# Reshaping a nanobody against a bacterial nucleotidyltransferase

This site on a putative bacterial nucleotidyltransferase mixes exposed hydrophobic side chains with acidic and basic ones. A binder has to cover the greasy surface without burying charges that have no partner.

Target sequence: MQLTREQVLAKLSEERDNIRRFGVRSLGLFGSVARGENSSASDLDFLVEFDRKSFDAYMDLKEYLEDLFGGPVDLVLADALKPRLREPILNEIIHAPGL

Starting nanobody: QVQLVESGGGLVQAGGSLRLSCAASGREFNSHFSGWYRQAPGKQRELVAAIFLSYGTYYGDFVKGRFTISRGNAKNTVYLQMNSLSVEDTAVYYCAADDQFKSGSDDDDDDDFDYWGQGTQVTVSS

Co-folded model of the target and the binder:
Amino acid sequence: MQLTREQVLAKLSEERDNIRRFGVRSLGLFGSVARGENSSASDLDFLVEFDRKSFDAYMDLKEYLEDLFGGPVDLVLADALKPRLREPILNEIIHAPGL
Amino acid sequence: QVQLVESGGGLVQAGGSLRLSCAASGREFNSHFSGWYRQAPGKQRELVAAIFLSYGTYYGDFVKGRFTISRGNAKNTVYLQMNSLSVEDTAVYYCAADDQFKSGSDDDDDDDFDYWGQGTQVTVSS
Repeated sequence: MQLTREQVLAKLSEERDNIRRFGVRSLGLFGSVARGENSSASDLDFLVEFDRKSFDAYMDLKEYLEDLFGGPVDLVLADALKPRLREPILNEIIHAPGL
Repeated sequence: QVQLVESGGGLVQAGGSLRLSCAASGREFNSHFSGWYRQAPGKQRELVAAIFLSYGTYYGDFVKGRFTISRGNAKNTVYLQMNSLSVEDTAVYYCAADDQFKSGSDDDDDDDFDYWGQGTQVTVSS
């Protein structure tokens, strides 16, 4: 059964402290799941900011989220977004409390 | 280092089709955004198509539904299917992509990519 937006956000909230241990400053959900348009084949799309960016922290968080949700995760660094993507993504992004 | 290699260009008659491929070599793409640009002699480089992960696809206005960008199964290859080609499509077509860990500038424009291919010539004859 595919995860709803609400289920994803609830899981993130439960795992907030573990997620923040990767050095995460913010983590938001966007894309088809955030819009309520997802299918069972949809990837989960997350936008992340770290206090201190590193490749290891990024890969560790990506693996953690894939294990948490049991499927592929697209993890996007907020400071790597192209200008044409910023407004559309920021207009739909949804954060769990404390993330 | 990542190298982008285009293929599939060539000579085609107007109304015909070509499929361009772009493959990364050296390591996996760690890119959220990749695409195709083209440049004809004496003209500025222009966006043909771009793809952002599984999130979305974007096309230049001149495409008018004739071209389709897609990713390969292994996510290290990007394709451009070009149908209904006309003489105005004659250009060198370039693959471009970003590496999230090399792209950190807040003042990047949409056309400033970390990696560019060497280009493949597409020539449409009437």

All structures and binding outcomes here are computed, not measured. Numbering runs sequentially along each chain, following no antibody scheme, and every swap is in the binder.

## Tyr55 to Thr, Gln100 to Tyr

What happens to binding with these swaps?

Prediction: It gets much weaker. Binder Tyr55 starts against target Phe30, Gly31 and Ile89 and hydrogen-bonds to Glu92. Binder Gln100 hydrogen-bonds to target Tyr58 and the Leu75 and Leu77 backbone. The variant cannot be placed reliably, and neither swap can be blamed alone.

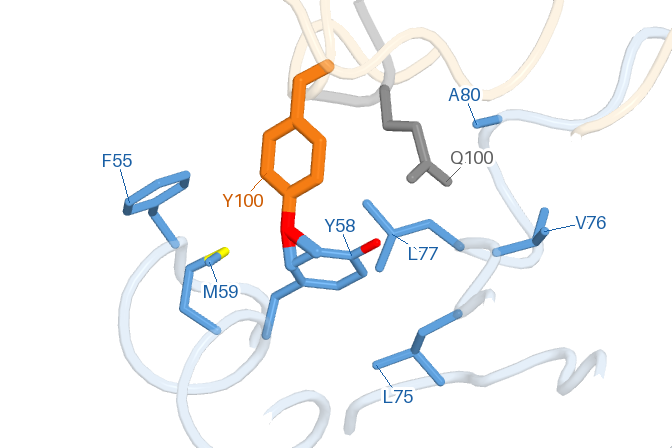
Gln100 to Tyr near target Tyr58, Leu75 and Leu77, with the old side chain gray, the new one orange and target residues blue. Dashes in these pictures mark polar contacts in a single prediction; a bond that most other predictions lack is treated as absent in the text.

## Tyr58 to Val

Does this swap damage the interface?

Prediction: Yes, binding likely suffers. Binder Tyr58 rests on target Leu85, whereas valine makes no lasting contact, probably because it is too short to reach.

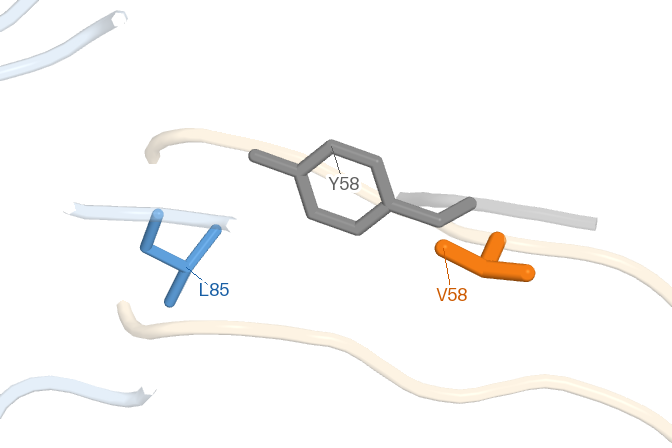
Binder Tyr58 to Val beside target Leu85.

## Tyr58 to Trp, Phe113 to Tyr

What happens when the binder carries this pair?

Prediction: Binding probably stays level. Tryptophan keeps the contact with target Leu85, suggesting that another large ring can serve. Tyr113 loses phenylalanine's contact with target Lys82. Neither swap is adopted.

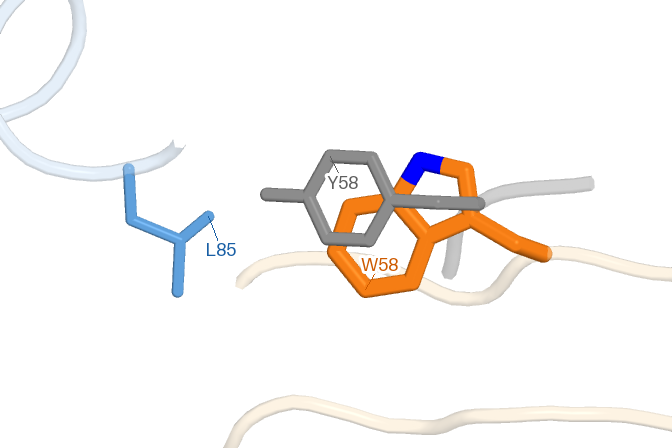
Binder Tyr58 to Trp beside target Leu85.

## Leu53 to Asn, Asp110 to Glu

What happens to affinity when these swaps are introduced?

Prediction: Affinity falls. Binder Leu53 originally lies against target Asp74, while binder Asp110 contacts target Pro83 and holds Arg84 through a salt bridge and a backbone hydrogen bond. The variant has no dependable pose to show which contacts survive.

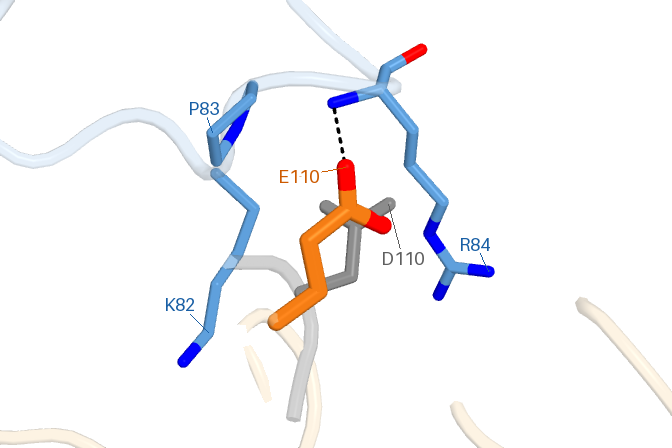
Asp110 to Glu near target Lys82, Pro83 and Arg84.

## Ser54 to Tyr, Asp109 to Trp

Is binding better after these swaps, or not?

Prediction: It is far worse. Binder Ser54 hydrogen-bonds to target Asp74, and binder Asp109 grazes target Lys82 and Pro83. Bulky rings may fit poorly here, but the variant's placement is too uncertain to tell.

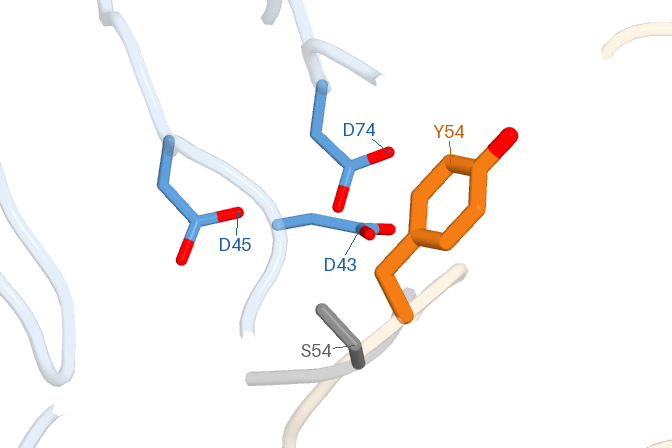
Ser54 to Tyr, overlaid on the earlier pose, near target Asp43, Asp45 and Asp74.

## Asp98 to Tyr, Asp109 to Gly

What happens to binding if we replace both aspartates?

Prediction: It weakens greatly, and no reliable pose emerges. Tyrosine cannot reproduce the salt bridge from binder Asp98 to target Lys82, and glycine removes a second nearby charge and may loosen the loop. Either could contribute.

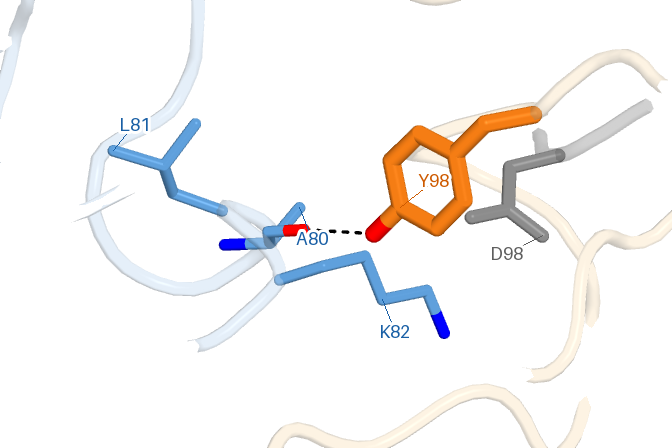
Asp98 to Tyr near target Ala80, Leu81 and Lys82.

## Glu28 to Gly

Does this swap harm the interface?

Prediction: No, it likely benefits binding. Binder Glu28 has no stable partner, and glycine only brushes target Phe55. Binder Tyr55 gains contact with target Leu85, while binder Phe113 loses target Lys82. These shifts do not clearly explain the gain. This variant replaces the starting nanobody as the best design so far.

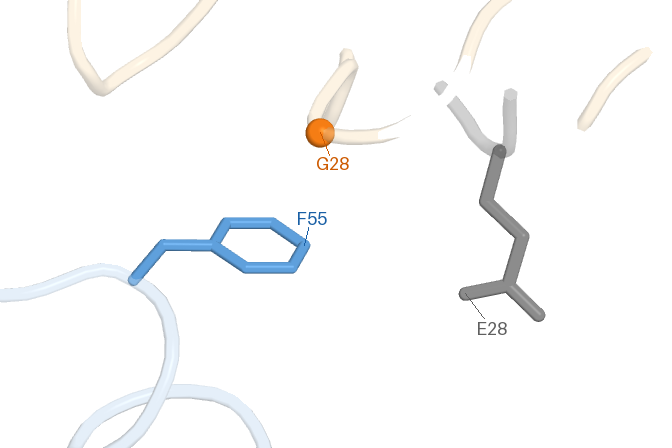
Glu28 to Gly near target Phe55, with the old binder overlaid on the new pose.

## Gln100 to Leu, Asp110 to Trp

How does binding respond when the binder carries both?

Prediction: It probably deteriorates. Leucine touches target Tyr58 and Leu77 but lacks glutamine's hydrogen bonds. Tryptophan lies against target Arg84 without aspartate's salt bridge or hydrogen bond. Packing apparently fails to repay the polar losses at one or both positions.

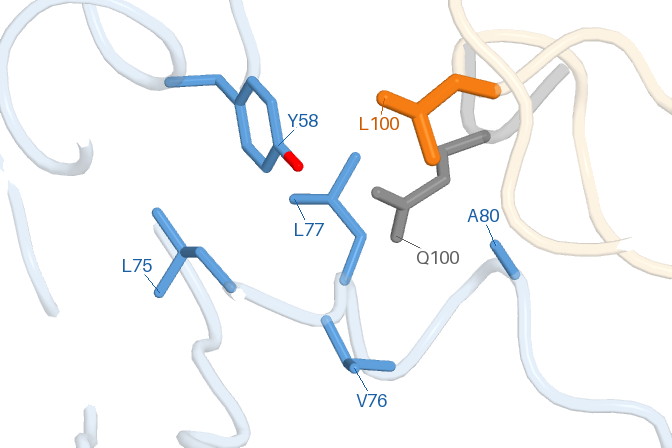
Gln100 to Leu near target Tyr58, Leu75 and Leu77.

## Asn30 to Ile, Asp107 to Leu

What does introducing this pair do to affinity?

Prediction: Affinity rises. Isoleucine gives up asparagine's hydrogen bond to target Tyr58 but nestles against both that ring and target Phe55. Where Asp107 only skims target Arg86, Leu107 makes a backbone hydrogen bond to it and touches target Ala80. Added hydrophobic contact at either position may explain the gain. Both swaps join Gly28 in the best design so far.

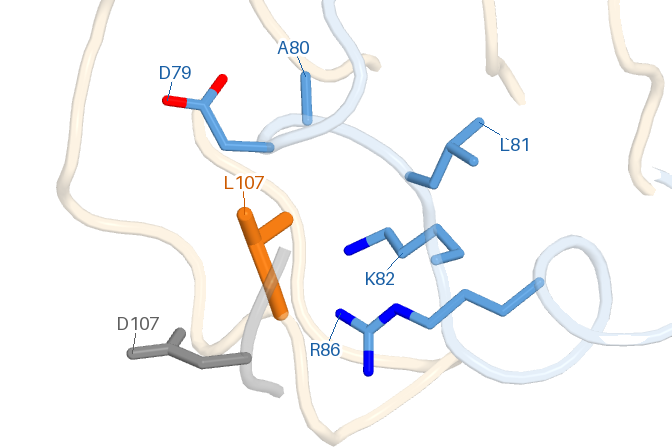
Asp107 to Leu near target Ala80, Lys82 and Arg86.

## Gly104 to Asn, Phe113 to Tyr

Is binding better after this pair?

Prediction: Better, yes. Position 104 has no steady target contact before or after, and position 113 eases away from target Lys82. Binder Gln100 even loses hydrogen bonds to target Tyr58 and Leu75, so the contacts leave the gain unexplained. Both swaps are carried forward.

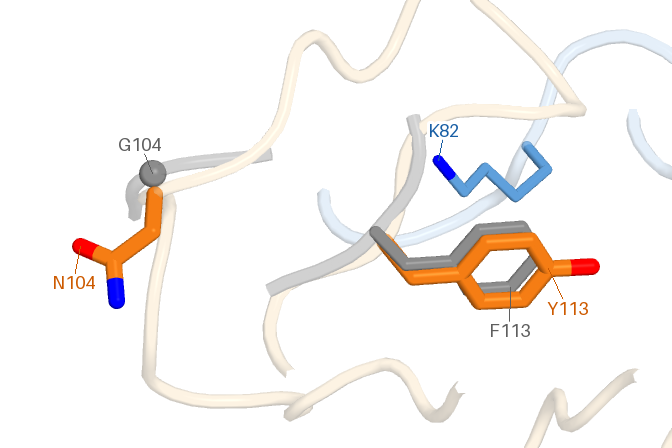
Phe113 to Tyr and Gly104 to Asn, with target Lys82.

## His32 to Asn, Phe33 to Glu

What happens to binding if we change these neighbors?

Prediction: It gets weaker. Binder His32 hydrogen-bonds to target Tyr58 and the Leu75 backbone and touches Val76, whereas asparagine hardly reaches the target. Binder Phe33 covers target Lys82, Arg84 and Leu85. Glutamate instead forms a salt bridge with that arginine while binder Asp110 loses its own, so packing seems to be sacrificed for a charge pair that merely moves.

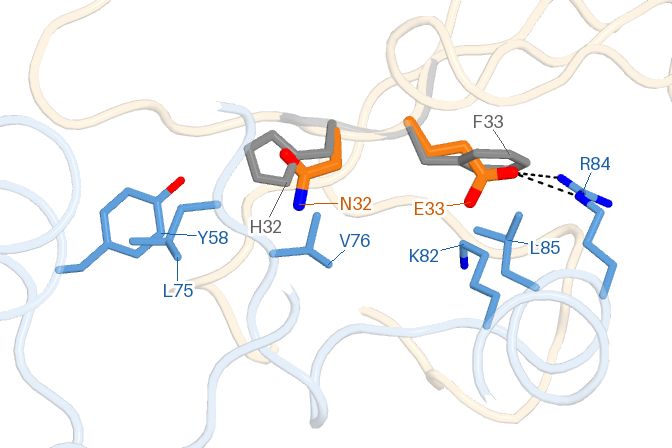
His32 to Asn and Phe33 to Glu near target Tyr58, Val76, Arg84 and Leu85.

## Tyr55 to Trp, Ser105 to Lys

Do these swaps damage the interface?

Prediction: No, binding likely holds. Tryptophan keeps tyrosine's contacts with target Phe30 and Ile89 and its hydrogen bond to Glu92, trading Gly31 for Leu85 and Pro88. Either ring seems to suit this patch. Binder Ser105 has no steady partner, and lysine only grazes target Lys82. Neither swap is kept.

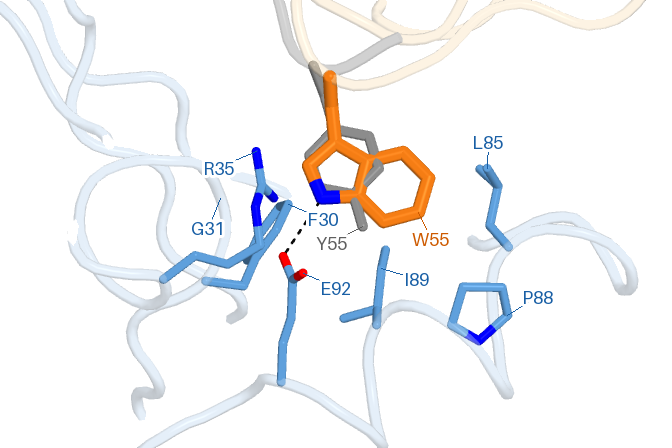
Tyr55 to Trp near target Phe30, Leu85, Pro88, Ile89 and Glu92.

## Phe29 to Val, Asp112 to Gly

What happens when the binder carries these swaps?

Prediction: Binding probably deteriorates sharply. Glycine loses the backbone hydrogen bond from binder Asp112 to target Lys82, and binder Tyr55 loses its bond to target Glu92. Neither residue at position 29 steadily touches the target, though phenylalanine might support its own loop. Either swap could disturb loop shape.

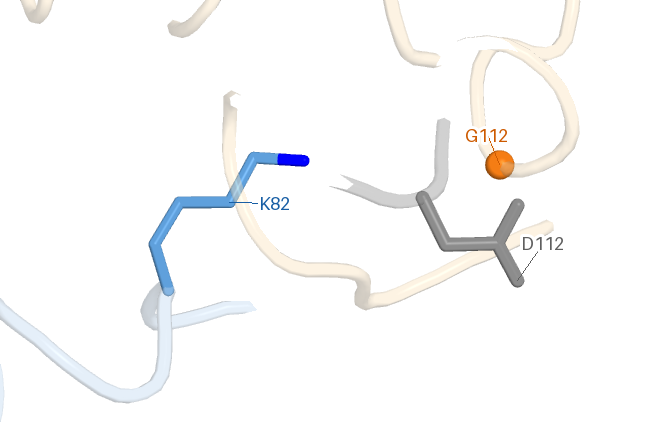
Asp112 to Gly beside target Lys82.

## Asp110 to Glu

What happens to affinity when this swap is introduced alone?

Prediction: Affinity falls. Glutamate retains the charge yet loses all of aspartate's contacts with target Pro83 and Arg84, including the salt bridge. One extra methylene apparently puts the carboxylate out of register.

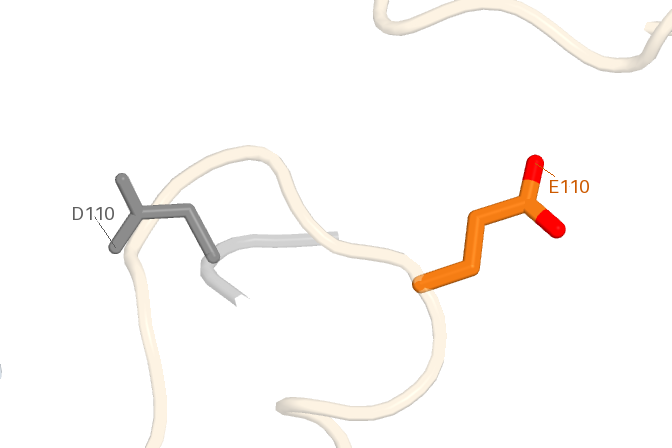
Asp110 to Glu, with the old binder overlaid on the new pose and no target residue close enough to draw.

## Ser54 to Lys, Asp109 to Tyr

Is binding better with these two, or not?

Prediction: It is much worse. Binder Ser54 lightly touches target Asp43 and Asp74, but lysine pairs with neither despite its opposite charge. Tyrosine loses the backbone hydrogen bond from binder Asp109 to target Lys82. The two effects cannot be separated.

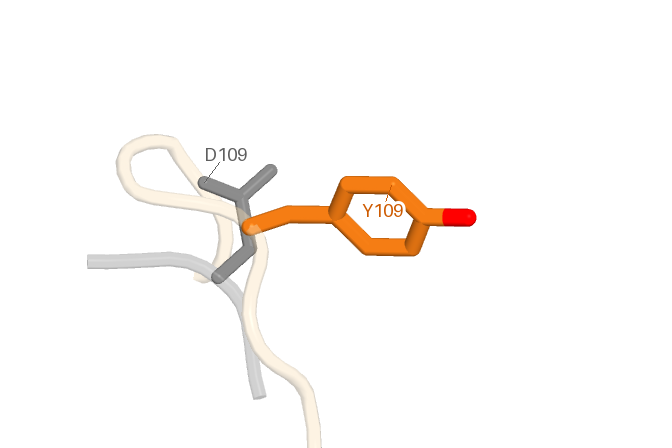
Asp109 to Tyr, with no target residue close enough to draw.

## Leu53 to Tyr

What happens to binding if we go with tyrosine here?

Prediction: It gets far weaker. Both side chains touch target Asp74, but binder Phe52 now loses target Phe30, and binder Tyr55 loses packing against target Gly31 and Glu92. The larger ring may push its CDR2 neighbors out of place.

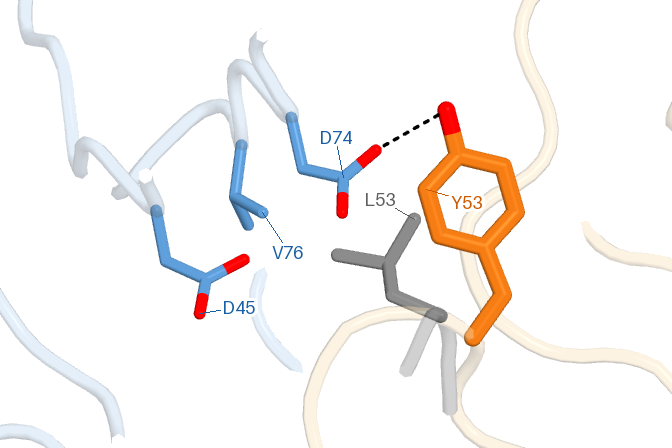
Leu53 to Tyr near target Asp45, Asp74 and Val76.

## Gln100 to Pro

Does proline here damage the interface?

Prediction: No, binding likely stays about the same. Glutamine's hydrogen bond to the target Leu77 backbone gives way to packing against that leucine and a backbone hydrogen bond to target Lys53. Binder His32 takes over the lost bond, which may compensate. The swap is not kept.

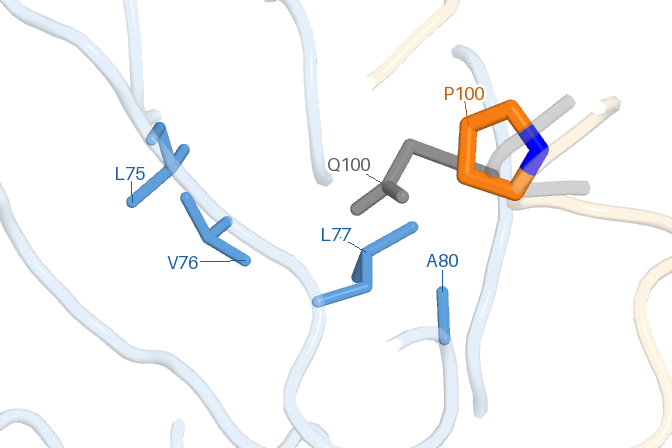
Gln100 to Pro near target Leu75, Val76, Leu77 and Ala80.

## The resulting design

The best design overall carries Glu28 to Gly, Asn30 to Ile, Gly104 to Asn, Asp107 to Leu and Phe113 to Tyr. Its interface is confidently modelled, and it is predicted to bind far better than the starting nanobody.

Final sequence: QVQLVESGGGLVQAGGSLRLSCAASGRGFISHFSGWYRQAPGKQRELVAAIFLSYGTYYGDFVKGRFTISRGNAKNTVYLQMNSLSVEDTAVYYCAADDQFKSNSDLDDDDDYDYWGQGTQVTVSS

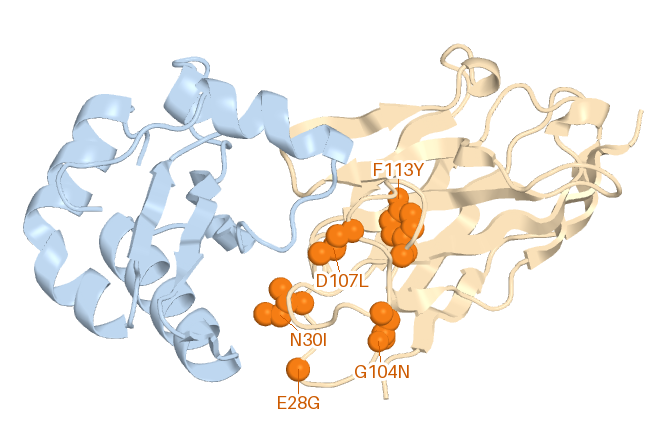
The final complex, with the target pale blue, the binder pale orange and the changed side chains as orange spheres.

## What this target wants from a binder

The predictions favor aromatic rings at binder positions 33, 52, 55 and 58, together covering target Phe30, Leu85 and Ile89. Tryptophan appears tolerated at 58 and at 55, where it preserves the hydrogen bond to target Glu92. Binder Ile30 and Phe101 cover target Phe55 and Tyr58, while binder His32 supplies hydrogen bonds. Position 100 accepts glutamine or proline.

Opposite target Lys82, Arg84 and Arg86, the predictions favor an acidic CDR3, especially aspartate at 110, with backbone hydrogen bonds from 107, 109 and 112. Leucine at 107 is favored together with isoleucine at 30. Binder Gly28 and the Asn104 and Tyr113 pair also help, for reasons the contacts do not reveal.

The clearest swaps to avoid are tyrosine at 53, valine at 58 and glutamate at 110, each predicted to weaken binding alone. Large residues at 54, replacing binder His32 and Phe33, and removing aspartate at 98, 109 or 112 also look risky, though that evidence comes only from paired swaps.